# Side-chain chemistry at the interface between a minibinder and an archaeal SWIM-type protein

The site on this archaeal SWIM-type domain-containing protein posed a mixed chemical problem. Its helices exposed a nonpolar patch bordered by many arginines and lysines, so a binder had to cover an oily surface while accommodating the charges around it. All structures and binding effects described here were computed rather than measured.

Target sequence: MGLERMSQKAFKLVKQGRVVKMDNDRYEVVGDHGIYTVARNNAGKLHCTCQGFQTRGRCSHVVAVMIYEAERRRRRKKDVEEKWWNMGEF

Starting minibinder, 94 residues: EDFFDDFDDLSKEEMIDFIEEILEDNGISPEIINKVIDVLRKNAEKLTPAQLFILGIIAAMIAQNNDEDPEEVISKMNAKTARKIFKVIVKEDD

Predicted starting complex, target first:
Amino acid sequence: MGLERMSQKAFKLVKQGRVVKMDNDRYEVVGDHGIYTVARNNAGKLHCTCQGFQTRGRCSHVVAVMIYEAERRRRRKKDVEEKWWNMGEF
Amino acid sequence: EDFFDDFDDLSKEEMIDFIEEILEDNGISPEIINKVIDVLRKNAEKLTPAQLFILGIIAAMIAQNNDEDPEEVISKMNAKTARKIFKVIVKEDD
Repeated sequence: MGLERMSQKAFKLVKQGRVVKMDNDRYEVVGDHGIYTVARNNAGKLHCTCQGFQTRGRCSHVVAVMIYEAERRRRRKKDVEEKWWNMGEF
Repeated sequence: EDFFDDFDDLSKEEMIDFIEEILEDNGISPEIINKVIDVLRKNAEKLTPAQLFILGIIAAMIAQNNDEDPEEVISKMNAKTARKIFKVIVKEDD
């Protein structure tokens, strides 16, 4: 699977709500053919149970988790900025 | 609001700083982070903030998991490829 297609699938997974955060170190990703676990090891490195990751060290599920976390962090940052902006309107 | 609307306000420098934070939080080694960030900065004039994000995330993952040089990964994923990925996501919002 090419990098472009892997990226497209990853964004689709996130947009469709298929990435479920279980805790700080573990996610479940609902794919077309099953549910895959993406988890951080002791070093914080993401690892996926899917065959693609086991074989190639990369998959759309890991990319999806990274996108998911990026969106969550950016949204929290914008919420804080909007709160400070609203407080300044007085 | 669109998923990527949250990123459209970022300058290129702000996006690169944000990518560094994301990579740190996802267990990417400091060595690989530094290499990816350096390559993103070298290519920033050619790329939009959204393209920087896509290239940075994917380059870091591949560099760490496949022992590939981040610069080689990013050169394979040119701005045209990153633009195609970004367009697909924007169209799904409507």

In the starting model, binder helix 4 lay across target Leu3, Phe11, Val62, Val63, Met66 and Ile67. Helices 1 and 2 presented acidic side chains to the target's basic stretch from Arg73 to Lys78, and helix 6 rested against target Glu4, Ser7, Gln8 and Phe11. Each variant carried several swaps in the binder and was compared with the reference, meaning the best design up to that point.

## 1. Positions 10 and 85

With aspartate in place of Leu10 and threonine in place of Ile85, computed binding went down. Leu10 had rested against target Arg74, and Ile85 against target Glu4, Ser7 and Phe11. The variant could not be placed reliably on the target, so the loss of nonpolar packing was only a plausible cause.

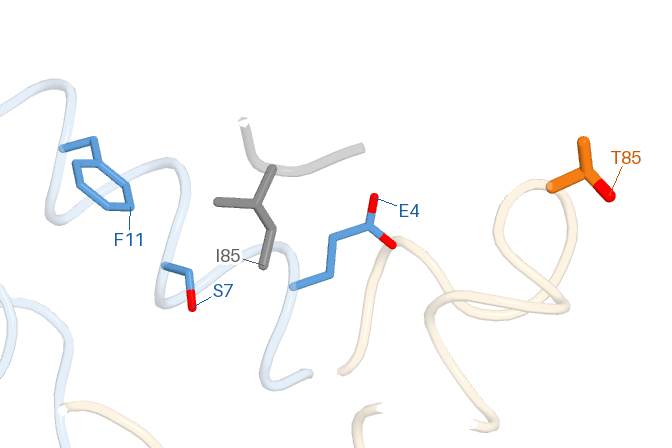
Threonine (orange) in place of Ile85 (gray), overlaid on the reference pose, with target Glu4, Ser7 and Phe11 in blue. These views use one predicted model apiece and draw its polar contacts as dashes; the text goes by what most predictions agree on, which may be fewer bonds.

## 2. Positions 21 and 65

Proline in place of Glu21, with alanine in place of Asn65, underperformed severely in silico. Glu21 had formed salt bridges with target Arg73 and Lys77, while Asn65 had hydrogen-bonded to target Lys45 and the Gly57 backbone. No dependable pose emerged. Proline may have distorted helix 2, and alanine lacks the amide needed for those hydrogen bonds.

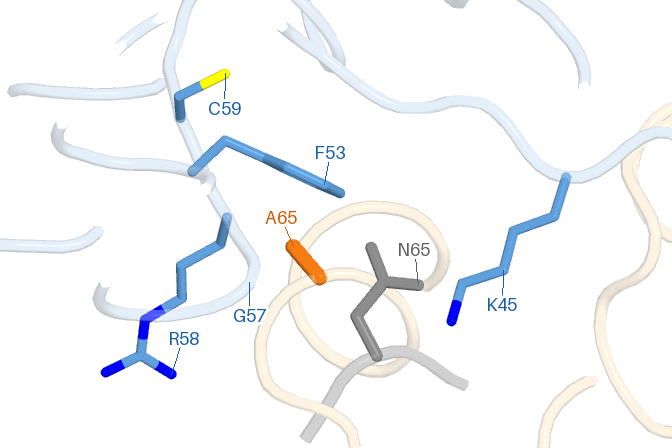
Alanine in place of Asn65, superimposed on the reference pose near target Lys45, Phe53 and Gly57.

## 3. Positions 1, 9 and 85

Computed binding fell with proline in place of Glu1, glutamine in place of Asp9 and aspartate in place of Ile85. Glu1 had no lasting partner, whereas Asp9 had paired with target Lys78. The bound arrangement was uncertain, but aspartate at position 85 would bring a negative charge beside target Glu4 and Phe11, probably a poor match for both.

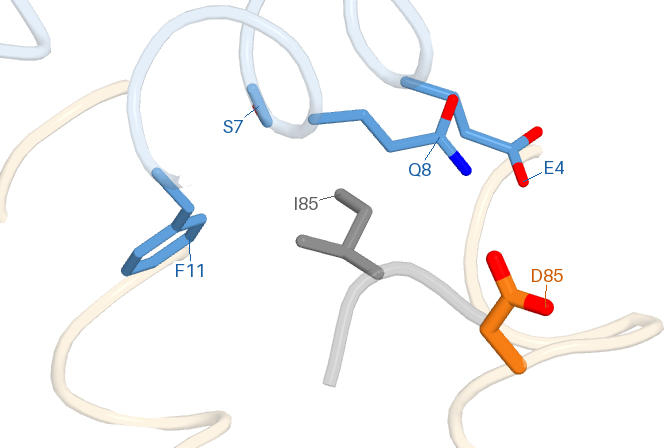
Aspartate in place of Ile85, laid onto the reference pose beside target Glu4, Ser7, Gln8 and Phe11.

## 4. Positions 1 and 21

Arginine in place of Glu1 and glutamine in place of Glu21 left computed binding about level. The salt bridges from position 21 to target Arg73 and Lys77 disappeared, and Arg1 approached the like charge of target Arg75. Either those bridges mattered little, or new contacts, including one between binder Asp9 and target Arg74, compensated. The starting design remained the reference.

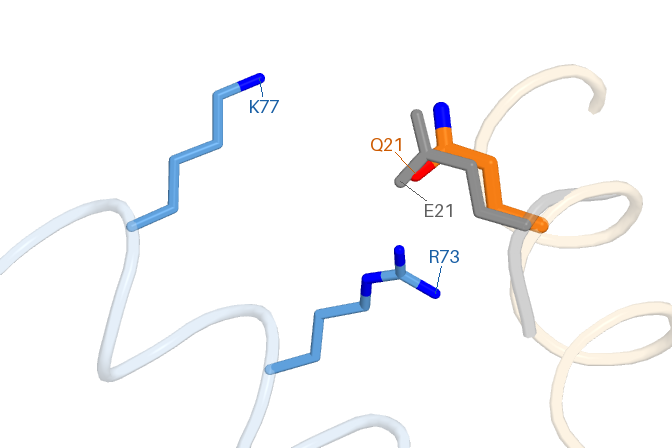
Glutamine in place of Glu21, with target Arg73 and Lys77.

## 5. Positions 1, 6 and 65

A variant with tryptophan in place of Glu1, leucine in place of Asp6 and histidine in place of Asn65 underperformed in silico. Its position on the target was unresolved. Leucine could not reproduce the salt bridges from Asp6 to target Arg75 and Lys78, and histidine may have fitted poorly where Asn65 had made hydrogen bonds.

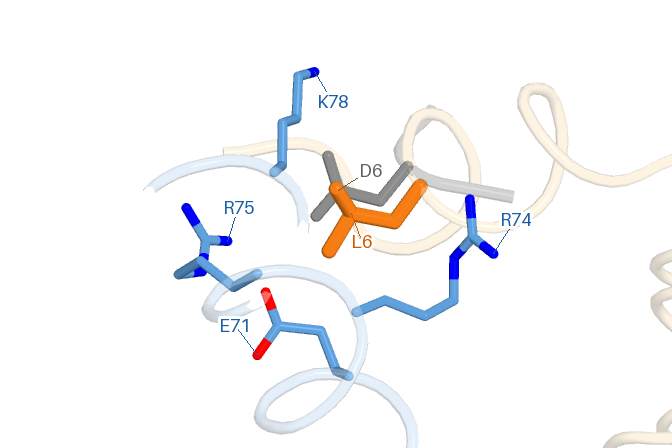
Leucine in place of Asp6, among target Glu71, Arg74, Arg75 and Lys78.

## 6. Positions 61 and 94

With histidine in place of Met61 and serine in place of Asp94, computed binding went up. His61, on helix 4, kept methionine's packing against target Arg58, Val62 and Val63 and added a hydrogen bond to the backbone of target Cys59. Position 94 made no lasting contact in either form, so the likelier contributor was histidine, whose ring can both pack and hydrogen-bond. Both swaps were carried into the new reference.

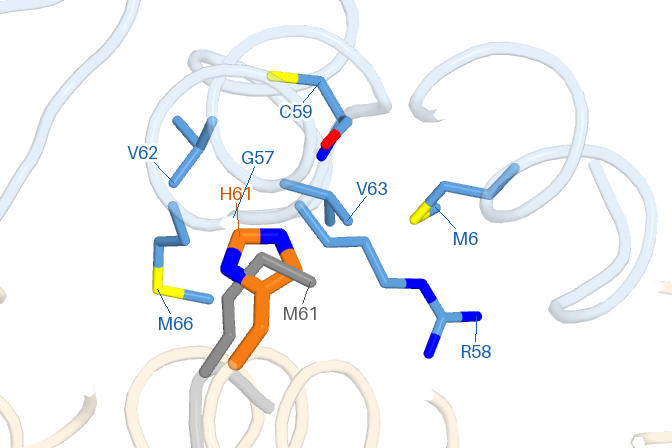
Histidine in place of Met61, with target Arg58, Cys59, Val62 and Val63.

## 7. Positions 61 and 84

Glutamate in place of His61 and aspartate in place of Lys84 sent computed binding sharply down. Glu61 touched target Val62 and Met66 but lost the bond to Cys59. A carboxylate is costly to bury, which may explain why it served this largely nonpolar spot poorly. Asp84 also put a negative charge near target Glu4, although they scarcely met.

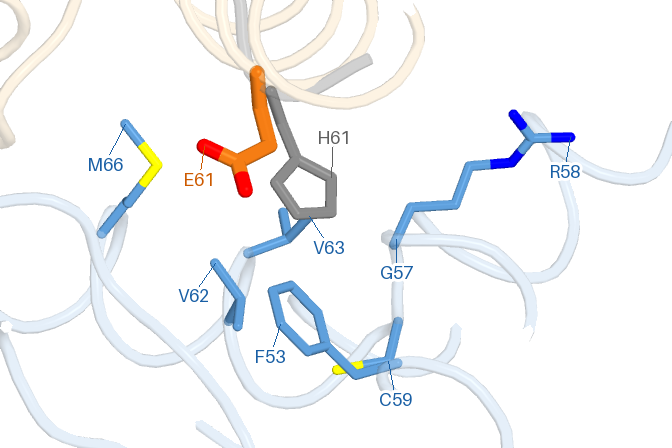
Glutamate in place of His61, with target Cys59, Val62, Val63 and Met66.

## 8. Positions 18, 26 and 81

Tryptophan in place of both Phe18 and Asn26, with asparagine in place of Thr81, underperformed by a wide margin in silico. Trp26 reached more of the target, including Tyr27, Val65 and Glu69, yet binder positions 18 and 22 lost their packing on target Arg73. Position 81 remained peripheral. The larger rings may have disturbed the seating of helix 2.

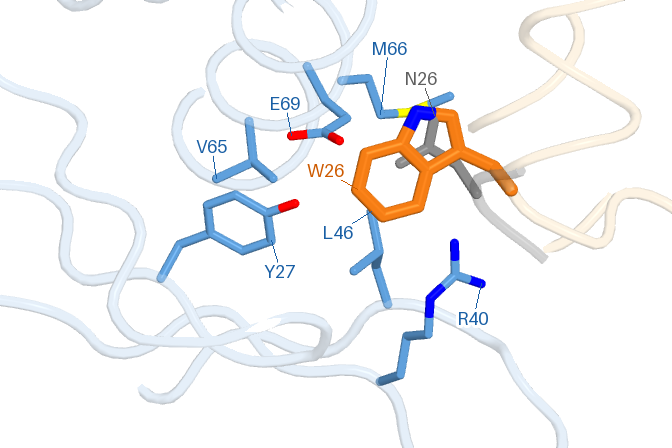
Tryptophan in place of Asn26, with target Tyr27, Arg40, Leu46, Val65, Met66 and Glu69.

## 9. Positions 4, 57 and 58

Computed binding dropped steeply with tyrosine in place of Phe4, glutamine in place of Ile57 and lysine in place of Ile58. Phe4 had contacted target Phe11, and the isoleucines had covered target Leu3, Ser7, Val63 and Met66. No trustworthy complex was obtained, but polar and charged groups would be expected to suit this nonpolar centre badly.

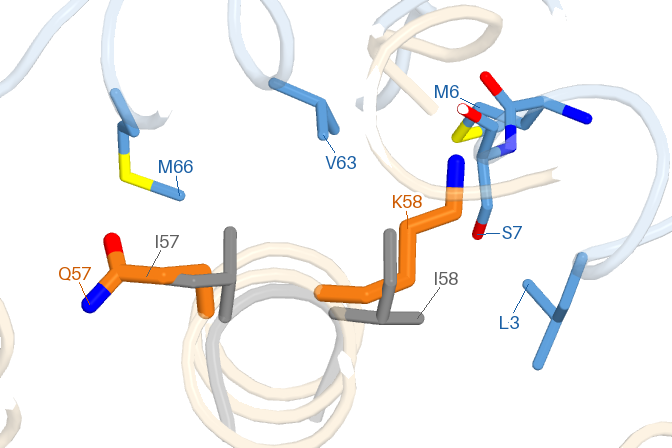
Lysine in place of Ile58 and glutamine in place of Ile57, overlaid on the reference pose near target Leu3, Val63 and Met66.

## 10. Positions 3 and 89

Methionine in place of Phe3 and alanine in place of Ile89 roughly matched the reference in silico and were not retained. Met3 stayed on target Phe11 while exchanging target Ile67 and Glu71 for Val14 and Lys15. Ala89 no longer reached Phe11. Other binder residues still covered that ring, which may explain the tolerance.

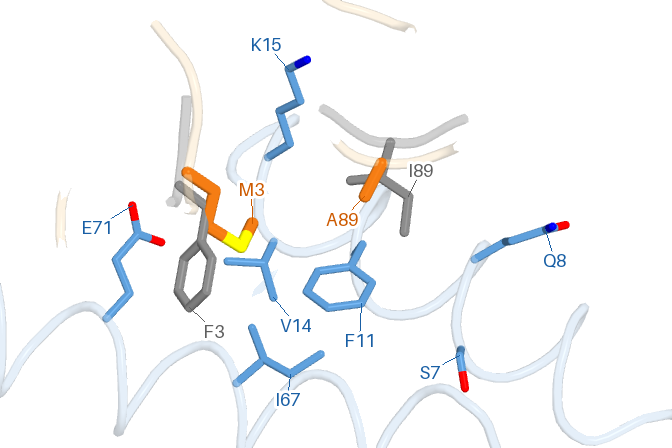
Methionine in place of Phe3 and alanine in place of Ile89, around target Phe11, Val14, Lys15 and Ile67.

## 11. Positions 64, 66 and 89

A variant with glutamate in place of Gln64, alanine in place of Asn66 and valine in place of Ile89 strongly outperformed the reference in silico. Glu64 kept its packing on target Lys45 and added a salt bridge to it. Val89 contacted target Ser7 as well as Phe11, while Ala66 gave up a hydrogen bond to the backbone of target Arg56.

Elsewhere, binder His61 reached target Met6, and binder Lys84 paired with target Glu4. Better charge pairing was a reasonable explanation, although no swap was tested alone. All three passed into the new reference.

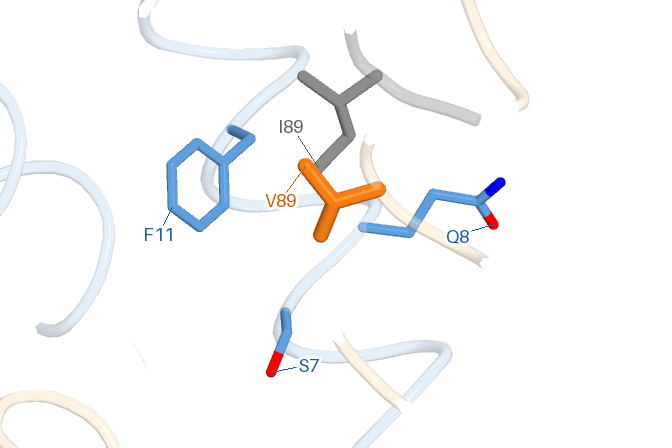
Valine in place of Ile89, with target Ser7, Gln8 and Phe11.

## 12. Positions 6, 56 and 92

Glutamate in place of Asp6, isoleucine in place of Gly56 and serine in place of Glu92 lowered computed binding greatly. The longer acid at position 6 paired with target Lys78 instead of Arg75, and Ser92 only grazed the target. Ile56 had no stable target contact, but its bulk may have shifted helix 4, since binder His61 lost target Met6 and Phe53.

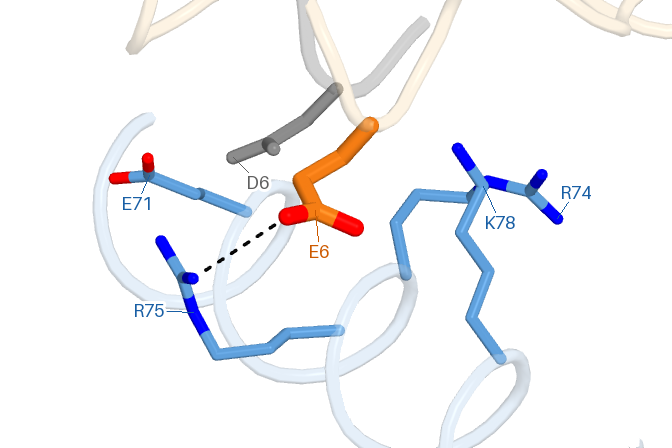
Glutamate in place of Asp6, with target Glu71, Arg74, Arg75 and Lys78.

## 13. Positions 76 and 92

With glutamate in place of Lys76 and serine in place of Glu92, the variant underperformed in silico. Position 76 had no persistent target partner before or after, Ser92 settled against target Gln8, and binder Glu68 gained a salt bridge to target Arg58. These contacts did not explain the decline.

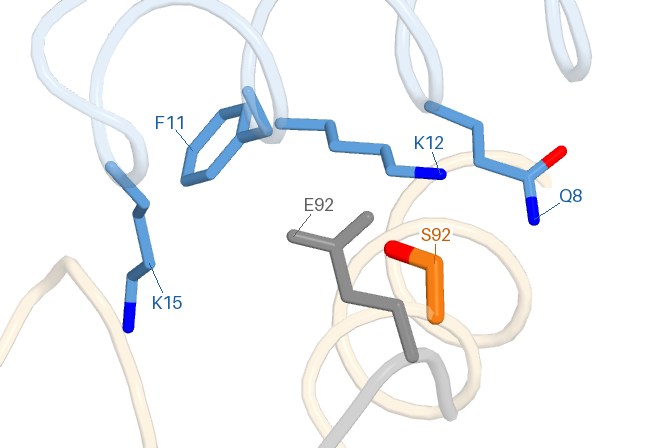
Serine in place of Glu92, with target Gln8, Phe11, Lys12 and Lys15.

## 14. Positions 25, 58 and 89

Computed binding went far down with asparagine in place of Asp25, leucine in place of Ile58 and alanine in place of Val89. Asn25 lost the salt bridge to target Arg73, and Ala89 barely reached target Phe11. Leu58 kept target Val63, but both it and His61 lost target Met6. Alanine at position 89 had been tolerated in variant 10, so suspicion fell more on the other swaps, including the altered branching at position 58.

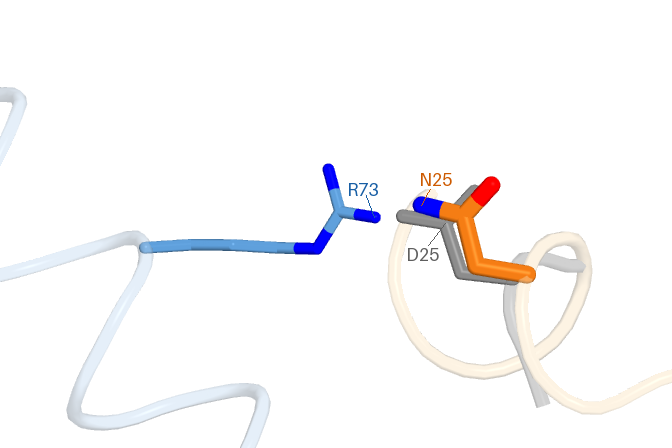
Asparagine in place of Asp25, beside target Arg73.

## 15. Positions 84 and 88

Isoleucine in place of Lys84 and leucine in place of Val88 made little difference to computed binding, and the reference stood. Ile84 lay against target Glu4 without the salt bridge, and Leu88 kept valine's contacts with target Glu4 and Gln8. The bridge therefore seemed dispensable, or was offset by new packing of binder Ile58 and Ile85 on target Ser7.

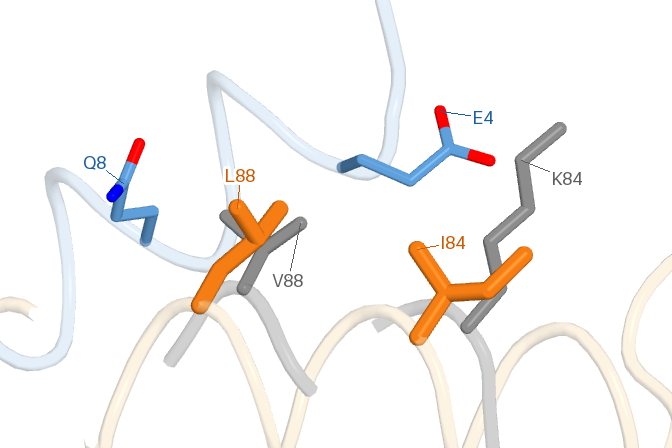
Leucine in place of Val88 and isoleucine in place of Lys84, with target Glu4 and Gln8.

## 16. Positions 6 and 53

Alanine in place of Asp6 and tyrosine in place of the binder's Phe53 underperformed heavily in silico. Ala6 still touched target Arg75 but could not pair with its charge. Tyr53 kept target Phe11, Ile67 and Ala70 as neighbours while bringing a hydroxyl into their nonpolar surroundings. Either could have been costly, and binder Asp25 and Asn26 also lost contacts with target Arg40 and Leu46, respectively.

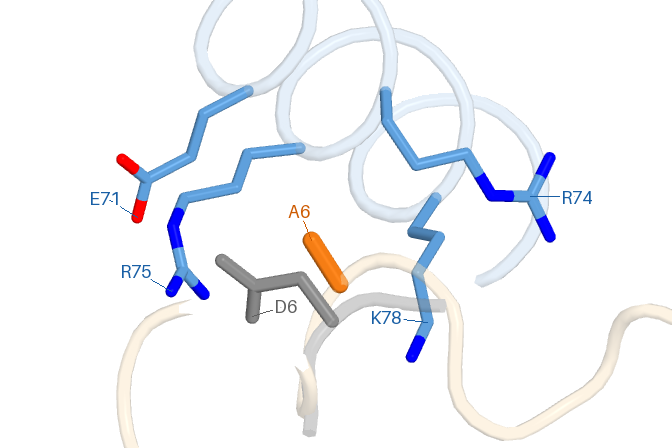
Alanine in place of Asp6, with target Glu71, Arg74, Arg75 and Lys78.

## 17. Positions 1, 25 and 88

Computed binding held about steady with lysine in place of Glu1, phenylalanine in place of Asp25 and alanine in place of Val88, and none was kept. Lys1 found no lasting partner, and Ala88 still met target Glu4 and Gln8. Phe25 preserved the backbone hydrogen bond to target Arg40 and traded the Arg73 salt bridge for packing on target Glu69. That bridge thus appeared replaceable, pointing indirectly to Leu58 as a liability in variant 14.

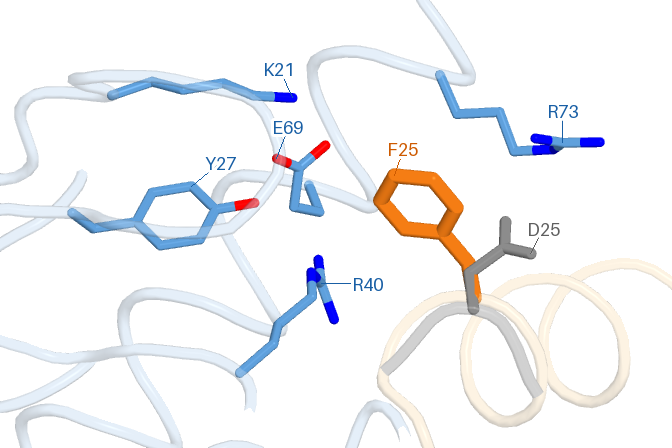
Phenylalanine in place of Asp25, with target Arg40, Glu69 and Arg73.

## 18. Positions 1, 26 and 53

Proline in place of Glu1, phenylalanine in place of Asn26 and histidine in place of the binder's Phe53 brought computed binding down sharply. His53 lost target Phe11 and Ile67 and only brushed Ala70. Phe26 made broader contact but lacked the hydrogen bond to target Arg40, while Pro1 stayed clear of the target. Poorer coverage of the nonpolar patch and the missing bond were both plausible causes.

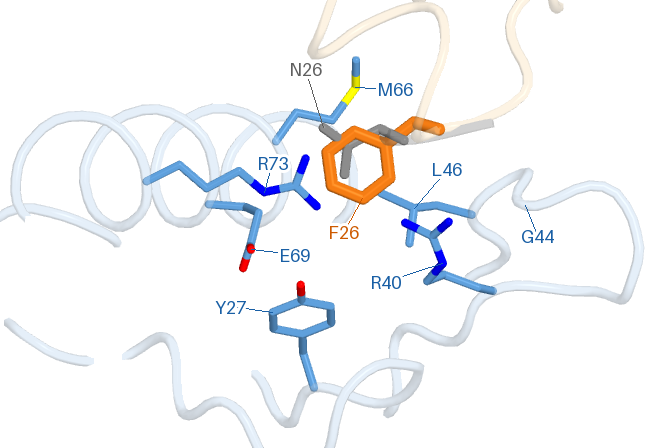
Phenylalanine in place of Asn26, with target Arg40, Leu46, Met66 and Glu69.

## 19. Positions 21 and 64

With leucine in place of Glu21 and proline in place of Glu64, the variant greatly underperformed in silico. Leu21 leaned on target Arg73 without the former salt bridges, a loss that variant 4 had tolerated. Pro64 was therefore the stronger suspect, since it removed the charge pair with target Lys45 and may have distorted the end of helix 4.

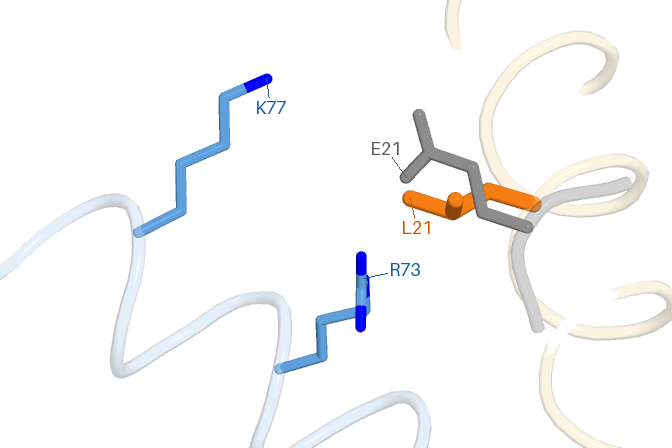
Leucine in place of Glu21, with target Arg73 and Lys77.

## The resulting design and the target's preferences

The best design overall was variant 11, whose computed binding was far above that of the start. It carried His61 and Ser94 from variant 6, together with Glu64, Ala66 and Val89.

Final sequence: EDFFDDFDDLSKEEMIDFIEEILEDNGISPEIINKVIDVLRKNAEKLTPAQLFILGIIAAHIAENADEDPEEVISKMNAKTARKIFKVVVKEDS

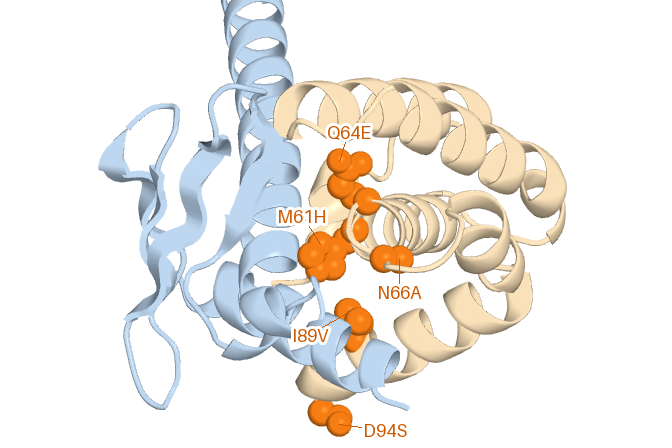
The final complex, with the target in pale blue, the binder in pale orange and the side chains that differ from the start as orange spheres.

Because the swaps came in groups, the preferences of single positions remained inferences. The predictions favored a nonpolar centre on binder helix 4, with Phe53, Ile57 and Ile58 covering target Met6, Phe11, Val63, Met66 and Ile67, supported by a nonpolar Ile85 on helix 6. Around that centre they favored well-fitted polar groups: histidine at 61 for the backbone of target Cys59, glutamate at 64 and asparagine at 65 for target Lys45, asparagine at 26 for target Arg40, and aspartate at 6 for target Arg75.

Binder positions 1, 3, 21, 25, 84, 88 and 89 each accepted at least one alternative, even where a salt bridge was lost. The predictions argued against polar groups at 53, 57, 58 or 85, altered branching at 58, an acid at 61, bulky side chains at 26 or 56, and proline within the contacting helices.